# Design review: a minibinder for a mycobacterial HPt domain-containing protein

Target, an HPt domain-containing protein from Mycobacterium (possibly one domain of it): MTDSPYSEQPAPQDLKKIAADFATARRLFADMAAADQEGVAEGLRRVEESGRGASVLLAACQLGLEFARTCESANLLRDDEGPLTLQVFLDSSALNQLAAQAD

Starting binder, 92 residues: SKKSKKILEFLEDIFKKNGPTEAAKELKKFFKSSSEFSELFTAFLEMFVEATKSNDKKKLALFFAFAAFLYDIIVENDPDASEYLRYLRLLQ

Predicted starting complex, target first:
Amino acid sequence: MTDSPYSEQPAPQDLKKIAADFATARRLFADMAAADQEGVAEGLRRVEESGRGASVLLAACQLGLEFARTCESANLLRDDEGPLTLQVFLDSSALNQLAAQAD
Amino acid sequence: SKKSKKILEFLEDIFKKNGPTEAAKELKKFFKSSSEFSELFTAFLEMFVEATKSNDKKKLALFFAFAAFLYDIIVENDPDASEYLRYLRLLQ
């Protein structure tokens, strides 16, 4: 049995830090998409200096997974036979197939 | 970048040889260095952009799988992070 989700509630300052981590992650995605290499380098430097690297990366991963769920809901995750759930899409050996292509 | 490409090759190799669980262990070792952290994060961001720009199903699958692996590794190894991210999910 896991601990109750309400017994170890985060402090309000921790919630603000987590929200800021998501904002930082979103900015890094946006800067990379804009090919702003200096913006990405500066953002990652600030993340490293803050000591919150793991937290910011976790936020970025969560945002990536939310994007994946959006794609699933829009039926964009597909094979030759039609739409796939996210689980099946990942389990269809996408990593193994890509690894077989790579040197 | 050259360093980011090297990291992507490393990740592809450990995923190919070891599957998700062993890849997570090797990635965690890689992740603890600050210089390797920035390169890993850069590679993750590059993978996102490449997947969305190219609309390549295989690159998209790689990006999502990578996000899932990193998420699970961090959550399993940082109990404070898992609690906070569950709470933030409810705020969305």

The site was largely helical and hydrophobic. Binder helix 3 laid Phe37, Phe41, Phe44 and Phe48 across a surface that included target Phe29, Leu57 and Ala60. Helix 4 covered target Leu65, Phe67 and Phe89, while helix 5 reached target Leu15, Ile18 and Phe22.

All structures and binding outcomes here were computed, not measured. Each variant changed the incumbent, the best binder up to that point, and changes were discarded unless noted.

## Phenylalanine 41 to methionine, phenylalanine 64 to histidine, glutamine 92 to tyrosine

In the model, these changes appeared to leave the binder far worse at binding, with no reliable placement. Previously, Phe41 had contacted target Leu28, Leu44 and Val56, Phe64 had met target Phe67 and Phe89, and terminal Gln92 had hydrogen-bonded to target Glu66. Disturbing any of these could have been responsible.

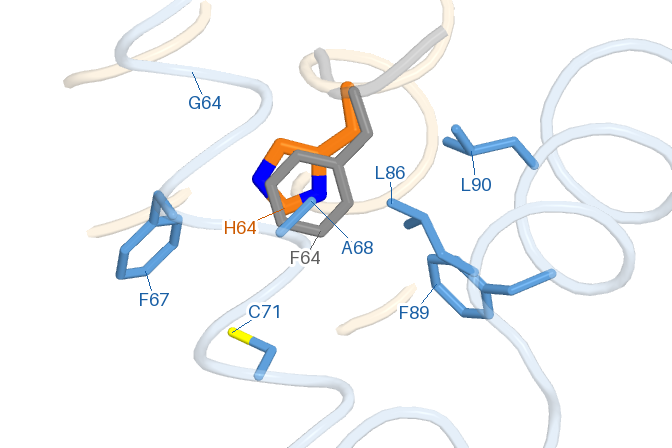
Phenylalanine 64 to histidine, with the old side chain gray, the new orange, and target residues including Phe67 and Phe89 blue. Only one of the repeated predictions is pictured each time, with dashes for its possible hydrogen bonds; only those that persist from model to model count as bonds in the text.

## Phenylalanine 37 to serine

The predicted effect was strongly unfavorable for binding. Phe37 had covered target Val47, Glu48, Gly53 and Leu57, and without it the complex became uncertain. Small, polar serine probably could not replace the ring's packing surface.

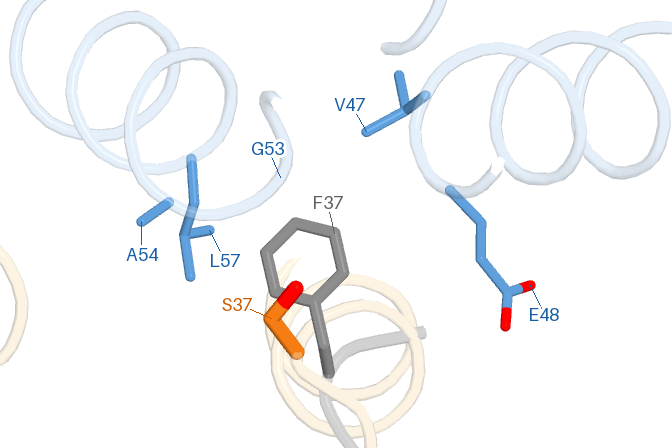
Phenylalanine 37 to serine, beside target Val47, Glu48 and Leu57.

## Phenylalanine 41 to lysine, alanine 81 to leucine, tyrosine 87 to aspartate

This variant was expected to bind far less avidly, and it found no dependable pose. Ala81 had only grazed target Leu58, whereas Phe41 had sat among aliphatic side chains and Tyr87 against target Leu15. Placing charges on those nonpolar surfaces was a plausible cost.

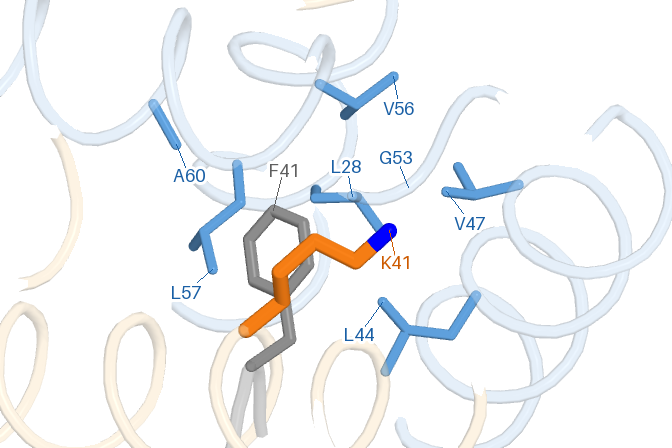
Phenylalanine 41 to lysine, overlaid on the earlier pose, near target Leu28, Leu44 and Val56.

## Threonine 52 to asparagine, tyrosine 87 to phenylalanine, glutamine 92 to histidine

With these changes, predicted binding weakened sharply. The original residues had contacted target Phe67, Leu15 and Glu66, respectively. No trustworthy complex emerged to show which change mattered.

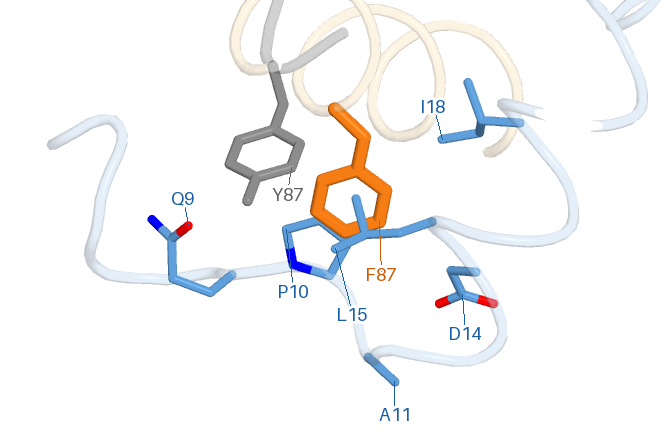
Tyrosine 87 to phenylalanine, overlaid on the earlier pose, near target Pro10, Leu15 and Ile18.

## Leucine 88 to valine

In the model, this change appeared to make the binder far better at binding, and it was carried forward. The shorter helix 5 side chain kept target Phe22 but released Ile18. Binder Tyr84 gained packing against target Leu58 and a hydrogen bond to the target's Ser55 backbone, suggesting that reduced bulk let the helix settle better.

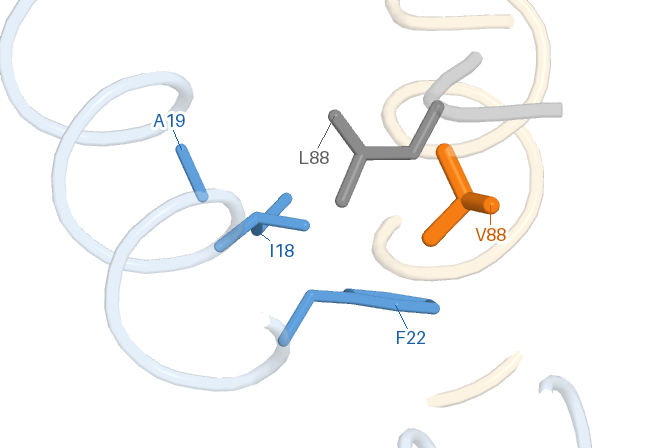
Leucine 88 to valine, beside target Ile18, Ala19 and Phe22.

## Serine 4 to alanine, leucine 70 to isoleucine, arginine 86 to lysine

The computed effect on binding was unfavorable. Ile70 kept target Cys61 and added Leu57, which binder Ile74 lost. Lys86 lacked arginine's hydrogen bond to the target's Glu8 backbone, and binder Tyr84 lost packing against target Asp21. These losses may have outweighed the gain; position 4 had no stable contact either way.

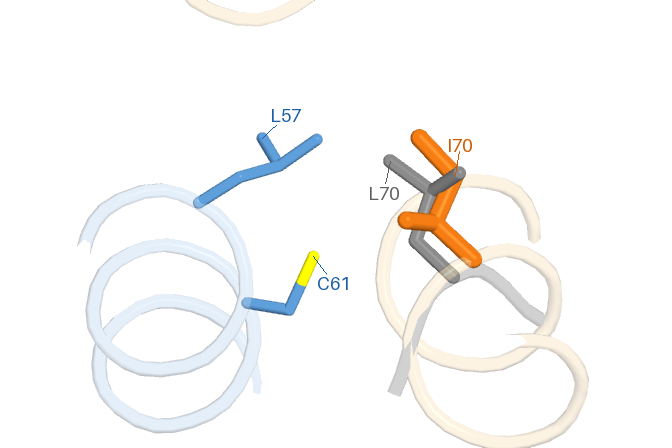
Leucine 70 to isoleucine, beside target Leu57 and Cys61.

## Phenylalanine 64 to tyrosine, alanine 67 to valine, valine 88 to phenylalanine

This variant was predicted to bind far less avidly and could not be placed reliably. Phe64 had nestled among target Phe67, Ala68, Cys71 and Phe89, with binder Ala67 on target Leu65 and Val88 on target Phe22. Every replacement was larger, so crowding was a possible cause.

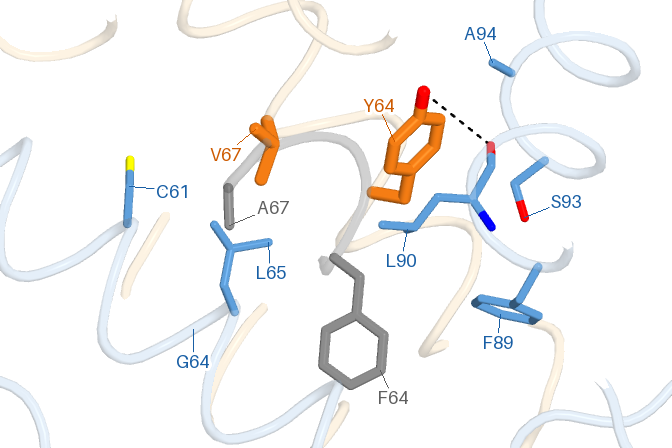
Phenylalanine 64 to tyrosine and alanine 67 to valine, near target Leu65 and Phe89.

## Leucine 8 to valine, serine 34 to phenylalanine, phenylalanine 64 to histidine

Modelled binding fell steeply, leaving the pose unresolved. Leu8 had contacted target Leu98, and Ser34 had brushed target Glu48. Polar histidine may have suited the hydrophobic surroundings of binder position 64 poorly, but it was never tested alone.

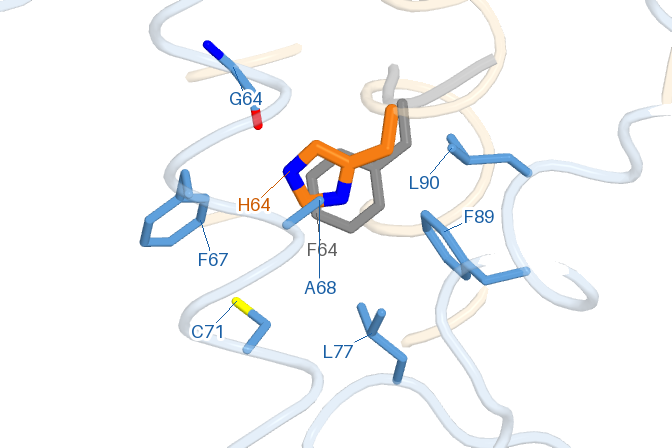
Phenylalanine 64 to histidine, among target Phe67, Cys71 and Phe89.

## Phenylalanine 44 to histidine, lysine 57 to valine, leucine 70 to methionine

In the model, these changes left the binder far worse at binding, without a convincing complex. Phe44 had rested on target Phe29, Ala60 and Cys61, the last shared with binder Leu70. Lys57 had hydrogen-bonded to the target's Arg78 backbone in the starting design. Poorer nonpolar packing or the loss of that donor could have contributed.

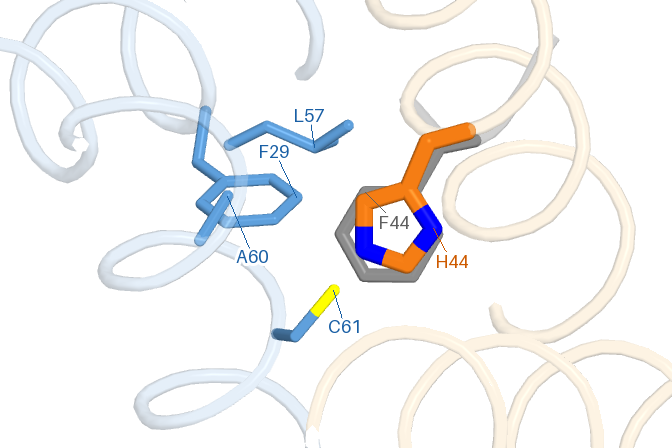
Phenylalanine 44 to histidine, beside target Phe29, Ala60 and Cys61.

## Glutamine 92 to asparagine

The effect on predicted binding was highly unfavorable. Asn92 lost the hydrogen bond to target Glu66 and merely skimmed it and Gln62, while binder Leu91 lost target Ala19. One methylene shorter, the amide apparently lacked the necessary reach.

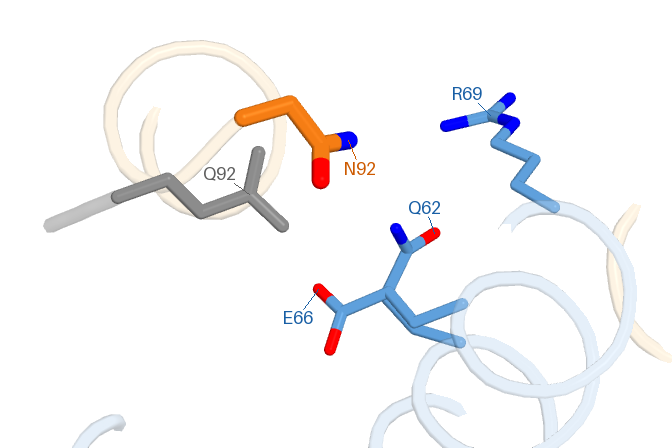
Glutamine 92 to asparagine, with the old binder overlaid on the new pose, near target Gln62 and Glu66.

## Glutamate 12 to lysine, glutamate 83 to arginine, leucine 91 to methionine

This variant was expected to bind more avidly and became the incumbent. Met91 retained leucine's contacts with target Leu15, Ile18 and Ala19. Lys12 newly brushed target Asp103, binder Phe15 regained target Leu95, and position 83 still had no persistent partner. Replacing acids with bases may have complemented the acidic target, though no change was isolated.

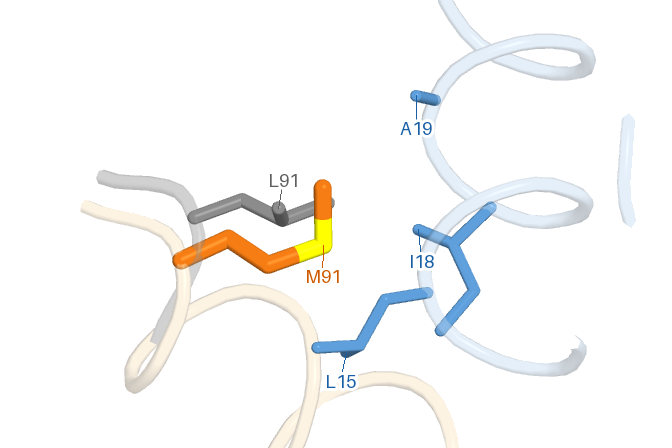
Leucine 91 to methionine, beside target Leu15, Ile18 and Ala19.

## Valine 88 to isoleucine

With this change, computed binding weakened greatly. Ile88 still met target Phe22, but binder Tyr84 lost its packing and hydrogen bond with target Asp21. New helix 4 contacts with target Leu57 and Gln62 did not compensate. As with leucine, extra bulk seemed to disturb the seating of helix 5.

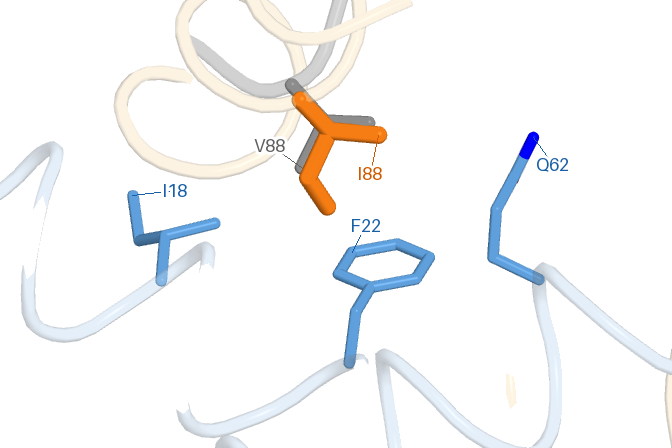
Valine 88 to isoleucine, near target Ile18, Phe22 and Gln62.

## Leucine 8 to aspartate, phenylalanine 44 to tyrosine, tyrosine 87 to tryptophan

In the model, these changes appeared to leave the binder better at binding, and all were kept. Tyr44 preserved the ring's packing and added a hydrogen bond to the target's Ala60 backbone. Trp87 kept target Pro10, Asp14 and Ile18, spread onto Glu8 and Gln9, and hydrogen-bonded to the Glu8 backbone. Either gain might have offset binder Tyr84's lost bond to target Ser55. Position 8 had no lasting contact before or after.

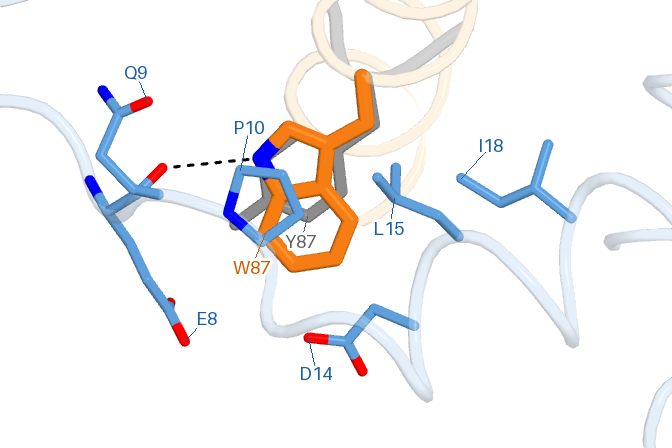
Tyrosine 87 to tryptophan, beside target Glu8, Pro10, Asp14 and Ile18.

## Serine 38 to valine, phenylalanine 41 to leucine, leucine 70 to isoleucine

The modelled effect was strongly unfavorable for binding. Val38 traded hydrogen bonding with target Glu48 for packing, Leu41 lost target Leu28 and Ala60, and binder Phe37 slipped off target Val47 and Glu48. New contacts, including Ile70 with target Leu57, apparently could not repay this disruption of helix 3.

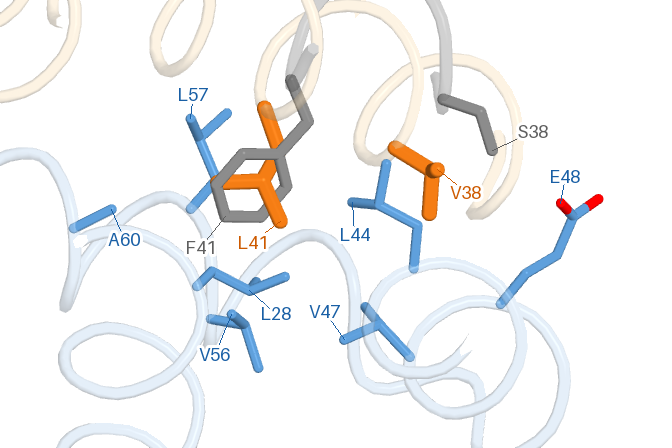
Phenylalanine 41 to leucine and serine 38 to valine, near target Leu28, Leu44 and Glu48.

## Serine 34 to threonine, arginine 83 to lysine, tyrosine 84 to lysine

This variant was predicted to bind far less avidly. In the incumbent, Arg83 had formed a salt bridge with target Glu8, which Lys83 did not sustain. Lys84 kept only target Ile18, giving up Asp21, Ser55 and Leu58, and binder Met91 lost target Leu15. Position 34 still just grazed target Glu48, making helix 5 the likelier cause.

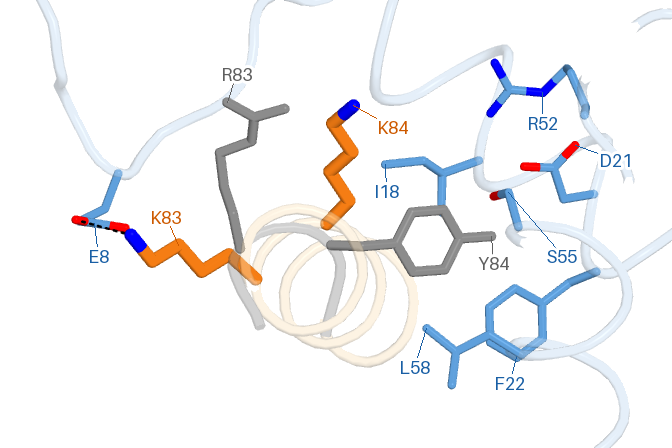
Tyrosine 84 to lysine and arginine 83 to lysine, near target Glu8, Ile18 and Asp21.

## Lysine 12 to leucine, threonine 42 to isoleucine, leucine 45 to valine

With these changes, predicted binding dropped sharply. Leu12 added target Ala99 and Ile42 settled against target Leu44, but Val45 no longer reached target Leu28. Binder Phe37 and Ser38 lost interactions with target Glu48, and Thr52 left target Phe67. The branched replacements may have shifted helix 3.

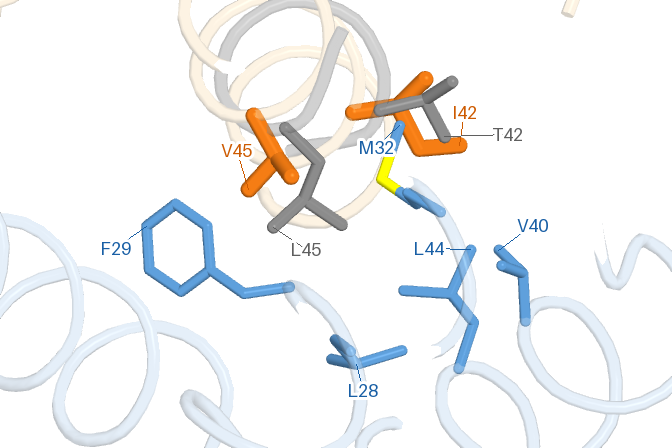
Leucine 45 to valine and threonine 42 to isoleucine, near target Leu28, Met32 and Leu44.

## Tyrosine 71 to lysine, arginine 83 to lysine, valine 88 to isoleucine

In the model, this variant appeared worse at binding. Lys71 kept target Leu58 and Leu65 but exchanged Cys61 packing for a hydrogen bond to Gln62. Lys83 again lacked the salt bridge, while Ile88 kept target Phe22. Isoleucine alone had cost more in an earlier background, a difference the contacts did not clearly explain.

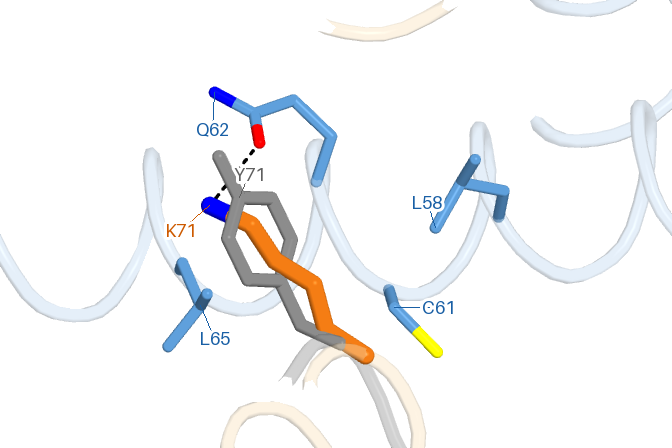
Tyrosine 71 to lysine, beside target Leu58, Cys61, Gln62 and Leu65.

## The resulting design and the target's preferences

Best design overall: SKKSKKIDEFLKDIFKKNGPTEAAKELKKFFKSSSEFSELFTAYLEMFVEATKSNDKKKLALFFAFAAFLYDIIVENDPDASRYLRWVRLMQ

This binder carried Asp8, Lys12, Tyr44, Arg83, Trp87, Val88 and Met91. It was predicted to bind far better than the start, with a confidently modelled interface.

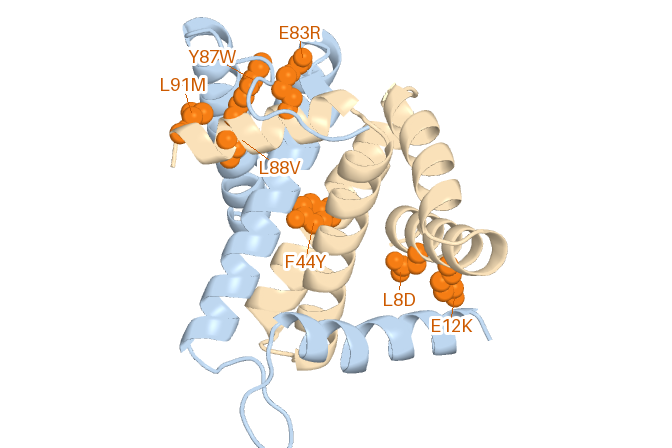
The final complex, with the target pale blue, the binder pale orange and side chains that differ from the start as orange spheres.

The predictions favored an aromatic and aliphatic core at binder Phe37, Phe41, Leu45, Phe64 and Tyr71, although only Phe37 was tested alone. They also favored well-placed polar groups: Ser38 for target Glu48, Tyr44 for the target's Ala60 backbone, Arg83 for target Glu8, Tyr84 for target Asp21, and Gln92 for target Glu66. On helix 5, the clearest preference was for compact valine at 88, with a broad tryptophan at 87 belonging to a favorable combination.

The predictions argued against serine at 37, asparagine at 92, and leucine or isoleucine at 88. Combined changes also cautioned against charge or smaller side chains at 41, histidine at 44 or 64, and extra hydrophobic contact gained at the expense of existing hydrogen bonds.